# Reworking a nanobody against an RNA methyltransferase

The nanobody covered a patch of an RNA methyltransferase made of β-strands and their neighbouring loops. Methionines and aromatic side chains gave this surface a largely hydrophobic character, with several lysines and arginines adding positive charge. All structures and binding outcomes described here were computed, and none was measured.

Target sequence: MAFDEDLADRIRGVLGPRTGVTEKKMFGGLAFLLDGKMFCGIAKDDLMVRVGPDYHEEALQKPHVRPMDFTGRPMKGYVFVGPAGCDTEDDVAEWVERGTNFVSTLPVKSRSG

Starting nanobody: QVQLQESGGGLVQPGGSLRLSCAASGFDDDVLADSWVRQAPGEGREWVSSISYIFGTIWYADSVKGRFTIARDNVKNTLYLLMDSLKSDDTAVYYCAKLTSLDSAGRAAYWGQGTQVTVSS

Structure prediction before any mutation:
């Protein structure tokens, strides 16, 4: 509803038939999850990407990238990419792969701990 | 660690107004959203409103749109819910909650103790 449906289709195109991917509409945006771990999403016209703490500073050096600092403190490992920064299919693919690669490194939580 | 404390609840007549506050101590860089959630007696929890950091948006449940306003004071680290045109259906315990990045099921990671709002003629 409050997010760019064309960008959503472009992300789906990059992901293809990848197993373990789900989508969740929440808080007026769209989240994409791999095995239950959110790796990117759409906020209005912006792409949100979970790049991880190691890539955070490098990601912020790219054009059209801004920090997630809504609380007055930057959330390390999360960035927003404006429309000009995800203009091409290659741009979207690069950001999506960074997100999926990062969350793939996260440990699997113990069952009922 | 983050601790949350709500205040501002009370007894109010239909059509009245209340302002709830949720003071937070501490920070967690994995928090994705601030939320207000309510629970009426014998009911499940109902998400009322959120400020979503990961989407940069404010969301309201249909039942409260146009009557409730969520706001945040980043300096005081305090979340607010301004409630106008209250109805008896709004009677509930109101909780503030914070969702984290590890909450793949959308569950809140931090909850306040709750503040009672009672709308009664």
């Amino acid at each position: 509803m409050a997010f760019d449906e064309d960008l959503a289709d472009r992300i789906r195109g990059v992901l293809g038939p990848r197993t373990g991917v789900t989508e969740k509409k929440m808080f007026g945006g769209l989240a994409f999850l791999l095995d239950g771990k959110m790796f990117c999403g759409i906020a209005k016209d912006d792409l949100m990407v979970r790049v991880g703490p190691d890539y955070h500073e490098e990601a912020l050096q790219k054009p059209h990238v801004r920090p997630m600092d809504f609380t007055g403190r930057p959330m390390k490992g999360y960035v927003f990419v404006g429309p000009a920064g995800c203009d091409t299919e290659d741009d979207v693919a690069e950001w999506v792969e960074r997100g999926t690669n990062f969350v793939s490194t996260l440990p699997v939580k113990s069952r009922s701990g | 660690q983050v601790q949350l404390q709500e205040s501002g609840g009370g007894l109010v007549q239909p059509g009245g107004s209340l302002r709830l506050s949720c003071a937070a101590s501490g920070f967690d860089d994995d928090v994705l959203a601030d939320s207000w959630v309510r629970q009426a007696p014998g009911e499940g929890r109902e998400w009322v409103s959120s400020i979503s950091y990961i989407f940069g948006t404010i969301w309201y449940a249909d039942s409260v749109k146009g009557r409730f306003t969520i706001a945040r004071d980043n300096v005081k680290n305090t979340l607010y819910l301004l409630m106008d045109s209250l109805k008896s259906d709004d009677t509930a315990v109101y909780y503030c909650a914070k969702l984290t990045s590890l909450d793949s099921a959308g569950r809140a990671a931090y909850w306040g103790q709750g503040t009672q709002v009672t709308v009664s003629s």

Residues are numbered sequentially along each chain, not by an antibody scheme. In the starting model, the binder's S50, S52, W59 and L99 gathered around the target's F27. From CDR2, the second binding loop, I54 lay against the target's M38 and M68, and F55 covered strand residues including M26 and A31. Each step applied replacements to the incumbent, the best design so far.

## 1. I54L+S101D

With I54L+S101D, computed binding went down. The binder's I54 had rested on the target's M38 and M68, while S101 in CDR3 had no stable partner. The variant could not be placed reliably on the target. Leucine's different branching may have fitted the methionines poorly, but the new aspartate could also have been responsible.

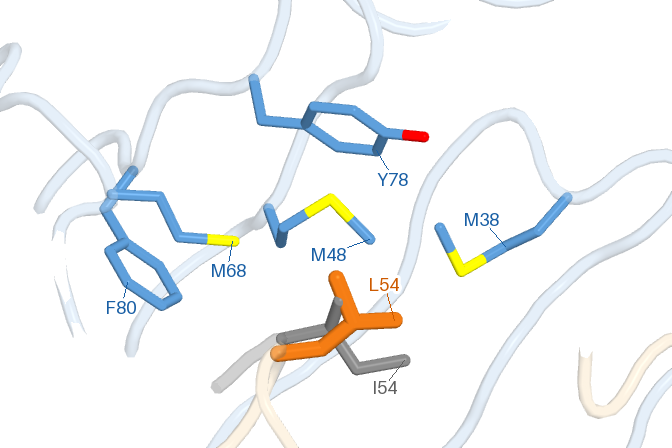
I54L near the target's M38, M48 and M68, with the old side chain gray, the new one orange and target residues blue. Each close-up shows one of several predicted models, with close polar atoms joined by dashes; the discussion ignores those that don't recur across predictions.

## 2. S35T

S35T came out behind in the prediction. This CDR1 serine had only grazed the target's F27, yet adding a methyl group left no dependable binding geometry. The position may have had little room for a branched side chain.

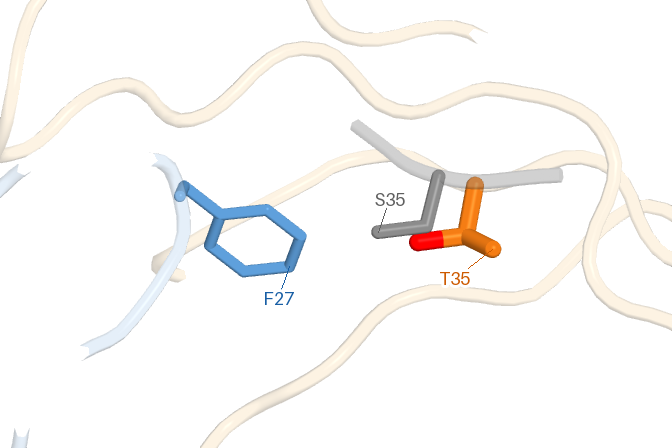
S35T beside the target's F27.

## 3. D30V

D30V left computed binding about level. In CDR1, the aspartate had brushed the target's Y78, whereas valine settled against M75. The target's F27 also gained the binder's F55 as a partner and lost W59. These changes may have offset one another, and the starting design remained the incumbent.

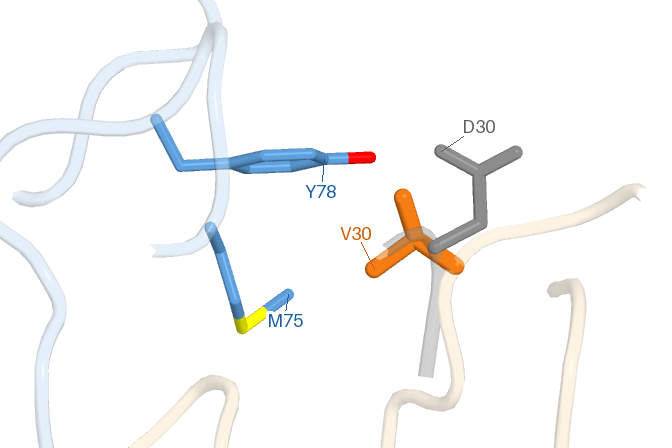
D30V with the target's M75 and Y78.

## 4. A105E

After A105E, the modelled interface was essentially as good as before, and the replacement was not kept. The CDR3 alanine had made marginal contact with the target's K24. Glutamate found no steady partner despite that lysine's opposite charge. Elsewhere, the binder's I54 reached the target's M48 without evident benefit.

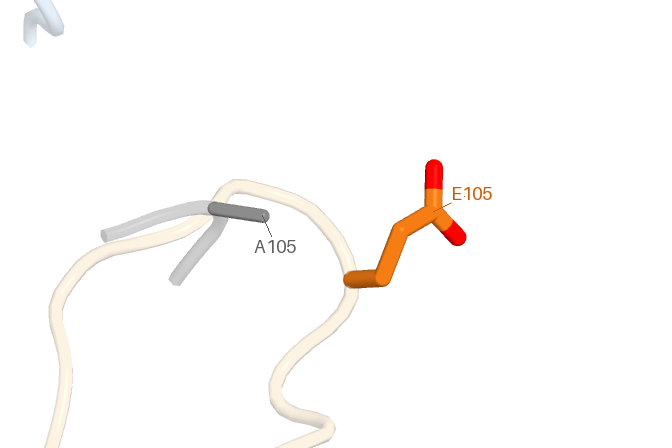
A105E, with the old binder overlaid on the new pose and no target residue near enough to draw.

## 5. A105E+A109R

A105E+A109R tied with the incumbent in the prediction and was set aside. E105 again went unpartnered, while R109, replacing an unengaged CDR3 alanine, brought positive charge near the target's K109. The binder shifted: its I54 gained the target's M48, its F55 lost M26, and its L99 lost F27. Any repulsion carried no clear net cost.

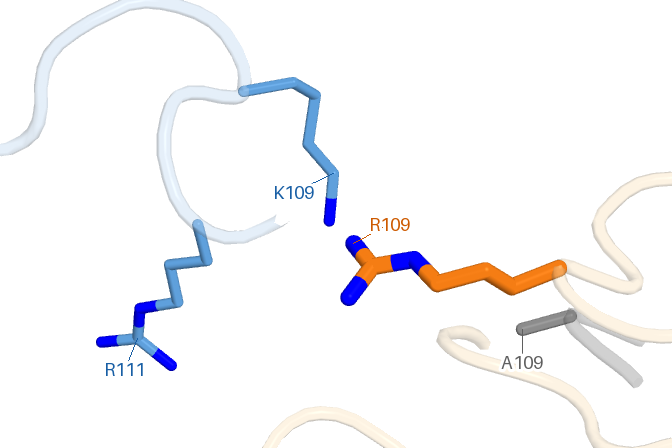
A109R near the target's K109 and R111.

## 6. D29I+S104H

The modelled interface deteriorated with D29I+S104H. D29 in CDR1 had skimmed the target's R73 and M75, and S104 in CDR3 had skimmed K24. No trustworthy pose emerged for the variant. Removing an acid near an arginine may have been costly, although the histidine's effect could not be separated.

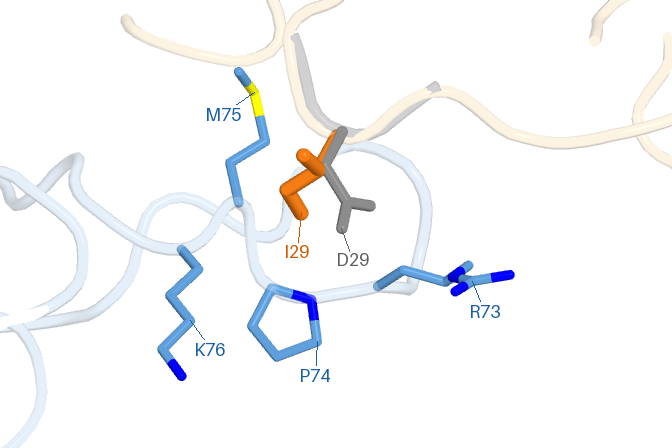
D29I, overlaid on the earlier pose, near the target's R73, M75 and K76.

## 7. D29G+D30G+S104E

D29G+D30G+S104E made no appreciable difference to computed binding, so the incumbent stayed. Both aspartates had been peripheral; G29 had no lasting contact and G30 just reached the target's M75. E104 exchanged serine's faint contact with the target's K24 for packing and a backbone-to-backbone hydrogen bond with G36. The binder's L32 and F55 also picked up the target's M75 and F27, respectively. Added contacts alone did not guarantee a gain.

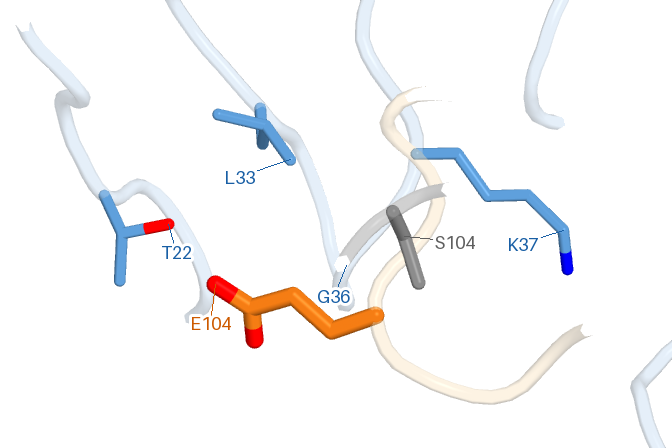
S104E beside the target's L33, G36 and K37.

## 8. S52Y+Y53I+L102H

The triple replacement S52Y+Y53I+L102H fell behind in the prediction. In CDR2, S52 had lain against the target's F27, and Y53 against F70 and T71; L102 in CDR3 had no regular contact. The variant's placement was too uncertain to interpret. Crowding at position 52 was one plausible cause, and loss of the ring at 53 another.

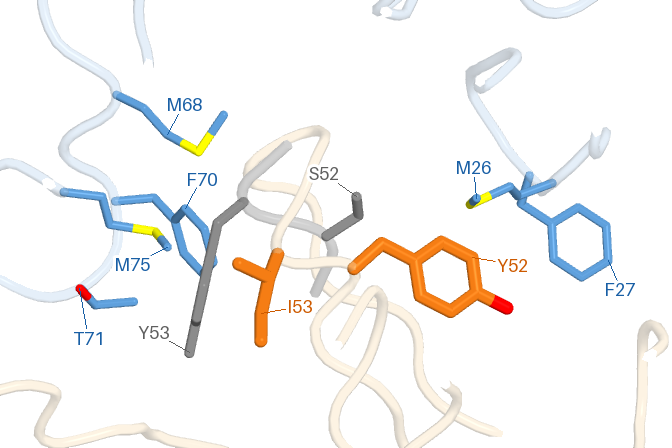
S52Y+Y53I among the target's F27, F70 and T71.

## 9. D29F+S52Y

Computed binding dropped with D29F+S52Y. Large rings replaced an aspartate at the fringe of the target's R73 and M75 and a serine against its F27, and no convincing complex resulted. Both variants containing S52Y had now lost, casting suspicion on the tyrosine without isolating it.

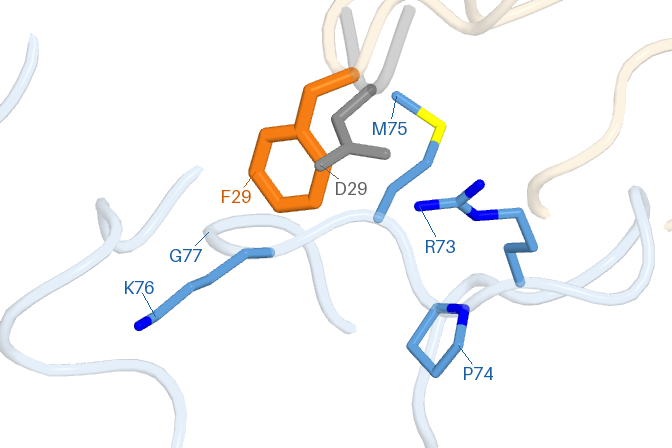
D29F, overlaid on the earlier pose, beside the target's R73, P74 and M75.

## 10. G56L

With G56L, the modelled interface improved, and this variant became the incumbent. The CDR2 glycine had scarcely reached the target's F80, whereas leucine nestled against both A43 and F80. Nearby, the binder's I54 gained the target's M48. As the only replacement, G56L earned the credit, probably by covering hydrophobic strand surface that glycine, lacking a side chain, had left open.

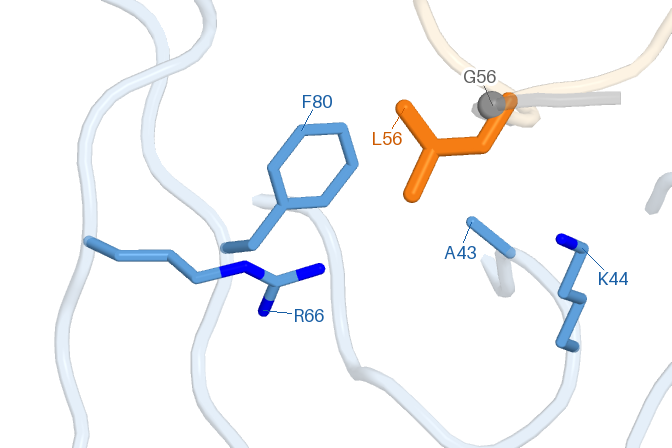
G56L with the target's A43, K44 and F80.

## 11. W59I+S104E+A105P

W59I+S104E+A105P came out ahead in the prediction, and all three joined G56L in the incumbent. In CDR2, the smaller isoleucine preserved tryptophan's contact with the target's F27. In CDR3, E104 only brushed the target's K24, as serine had, and position 105 remained unengaged.

The target's F27 gained the binder's F55 and lost W47, while the binder's Y53 left the target's M75. Repacking around that phenylalanine or stiffening of CDR3 by proline might have helped, but no single replacement could be credited.

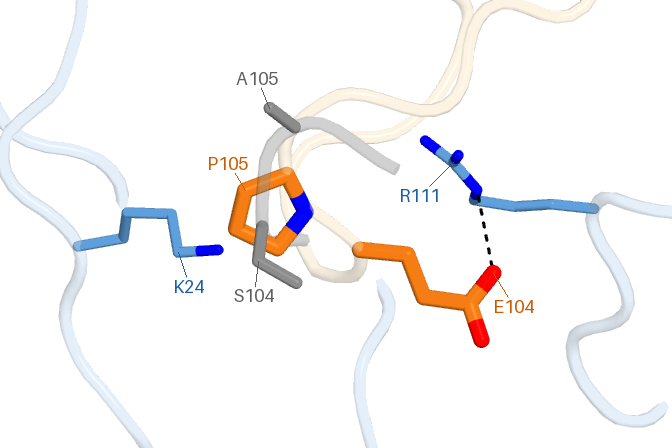
S104E+A105P near the target's K24 and R111.

## 12. S52V

S52V sent computed binding down. Valine still lay against the target's F27, but the binder's A33 and S50 both lost their contact with it. A new contact between framework R72 and the target's T71 did not compensate. The bulkier side chain probably pushed the phenylalanine away from its other partners, a reading consistent with both tyrosine variants.

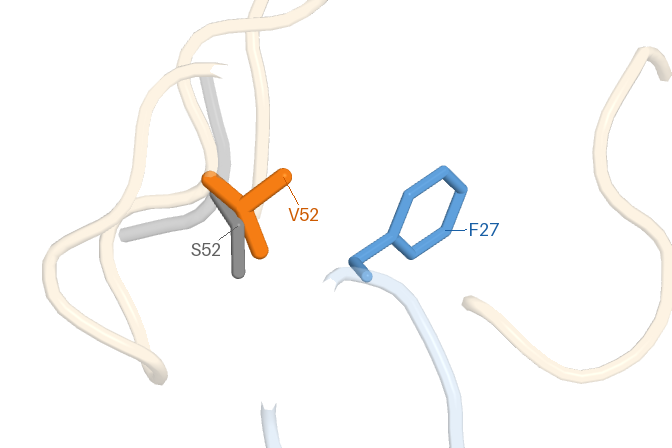
S52V beside the target's F27.

## 13. D29P+D30G+G106D

Under D29P+D30G+G106D, the modelled interface deteriorated sharply. Position 29 swapped a glancing contact with the target's R73 for one with M75, and position 30 remained unengaged. In CDR3, D106 lost glycine's light touch on the target's R111, and the binder shifted overall. These small contact changes did not explain so large a loss. Altered loop shape was possible, since each replacement added or removed a glycine or proline.

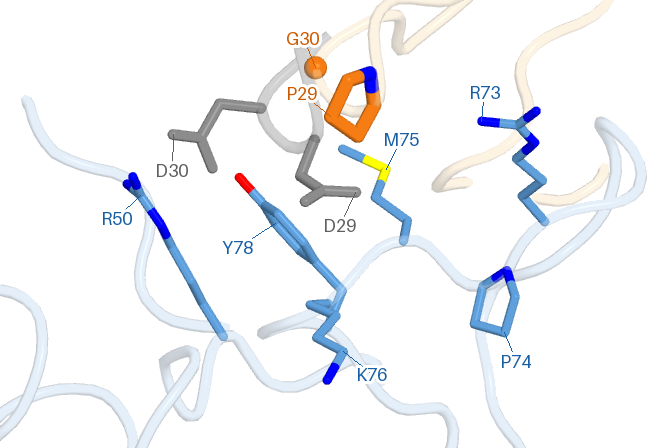
D29P+D30G near the target's R73, M75 and Y78.

## 14. D30G+D34E

Computed binding went up with D30G+D34E, and both replacements were carried forward. Neither CDR1 aspartate had held a steady contact. Afterwards, G30 lightly touched the target's M75 and E34 its F70, too little to explain the gain. D30G had already appeared in a level variant and a much poorer one, always with other replacements, so its own contribution remained unknown.

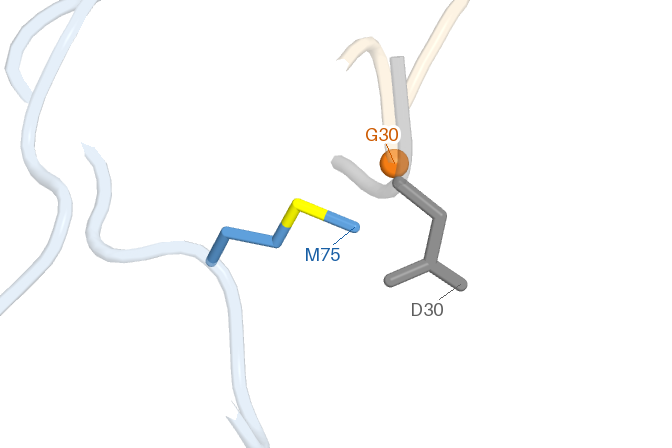
D30G near the target's M75, with the old binder overlaid on the new pose.

## 15. L32F+L99M+R107D

L32F+L99M+R107D finished behind the new incumbent in the prediction. F32 in CDR1 kept leucine's contacts with the target's M75 and Y78, and M99 in CDR3 stayed on the target's F27. R107D removed a positive charge near the target's K24, but the aspartate found no partner.

Elsewhere, the binder's I54 lost the target's Y78, and T57 lost its hydrogen bond to the backbone of the target's F27. Disturbance of CDR2 may have outweighed any relief of repulsion.

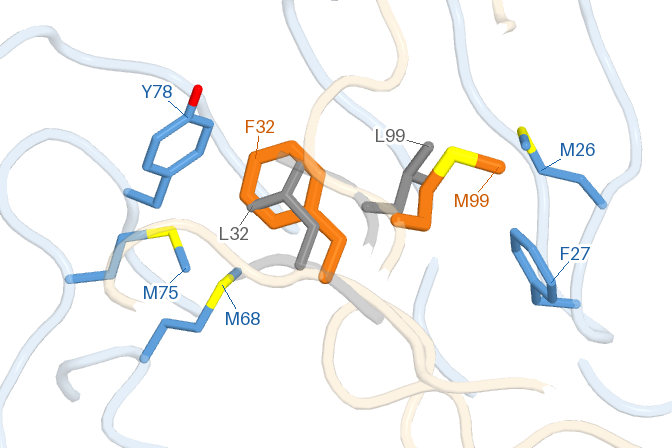
L32F+L99M with the target's F27, M75 and Y78.

## 16. D103Q

D103Q drove computed binding far down. This CDR3 aspartate had rested against the target's K37, hydrogen-bonded to the backbone of M38 and formed a salt bridge with R50. Glutamine instead made hydrogen bonds with the target's K24 and G36.

The effects spread: the binder's I54 lost the target's Y78, E104 lost L33, and T57 lost its backbone bond. The binder's I51 and I58 gained the target's F70, while its R72 approached the similarly charged R73. Aspartate's short reach and negative charge apparently anchored CDR3 in a way that the longer, neutral glutamine could not.

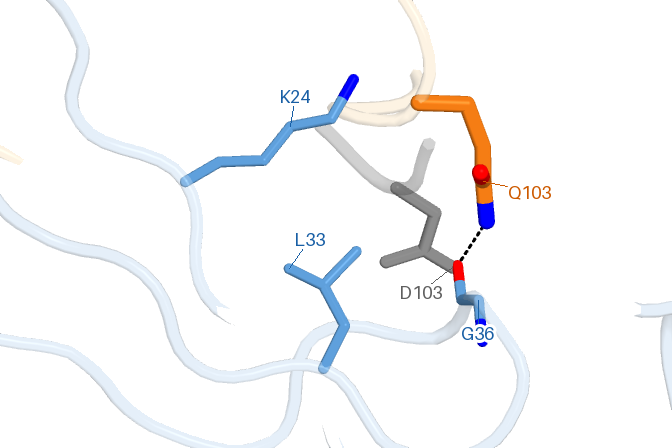
D103Q near the target's K24, L33 and G36, with the old binder overlaid on the new pose.

## 17. S35P+S52L+E104T

S35P+S52L+E104T came out far behind in the prediction, and the binder adopted a different pose. P35 pressed on the target's F27, which serine had only grazed, while position 52 moved from that residue to M26. T104 retained none of the contacts glutamate had made with the target in the incumbent: a salt bridge with K24, packing against L33 and a backbone hydrogen bond with G36. Extra bulk at 52, the lost charge and proline's backbone constraint could each have contributed.

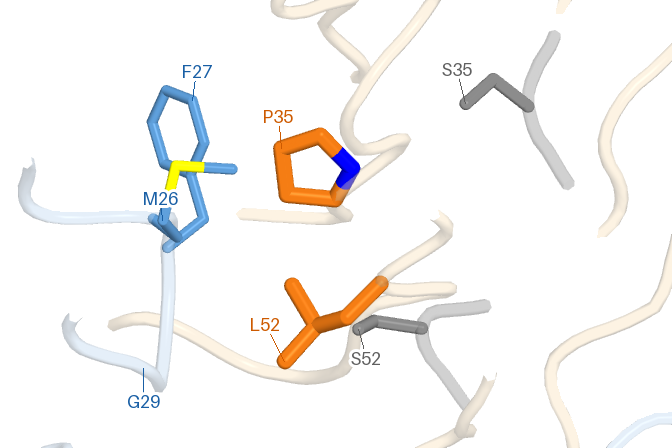
S35P+S52L with the target's M26, F27 and G29.

## The final design and what the target wants

The best design was the incumbent from step 14, carrying D30G+D34E+G56L+W59I+S104E+A105P. It came out far ahead of the starting nanobody in the prediction, with a confidently modelled interface.

Final nanobody: QVQLQESGGGLVQPGGSLRLSCAASGFDDGVLAESWVRQAPGEGREWVSSISYIFLTIIYADSVKGRFTIARDNVKNTLYLLMDSLKSDDTAVYYCAKLTSLDEPGRAAYWGQGTQVTVSS

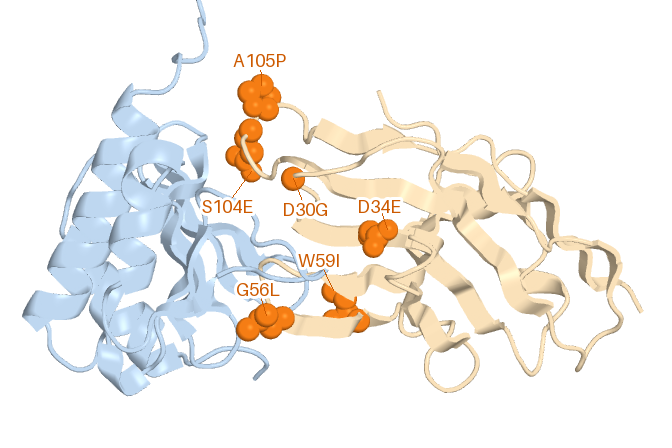
The whole final complex, with the target pale blue, the binder pale orange and side chains that differ from the start as orange spheres.

The predictions favored a hydrophobic CDR2 spread over the target's strands. The binder's I54 covered the target's M38, M48, M68 and Y78, F55 lay across the region around M26 and A31, and L56 reached A43, K44 and F80. Leucine at 56 was the only gain traced to a single replacement.

They also favored a close enclosure of the target's F27, combining the binder's small A33, S50 and S52 with its hydrophobic F55, I59 and L99, while T57 hydrogen-bonded to the target's backbone. In CDR3, they favored acids placed to meet the target's basic residues: most clearly aspartate at 103 facing R50, and more tentatively glutamate at 104 facing K24. Glutamate at 105, which found no partner, brought no benefit.

The changes to avoid, on this computed evidence, were larger side chains at binder position 52, threonine at 35 and loss of the aspartate at 103. Combinations that cost T57 its hydrogen bond also fared poorly.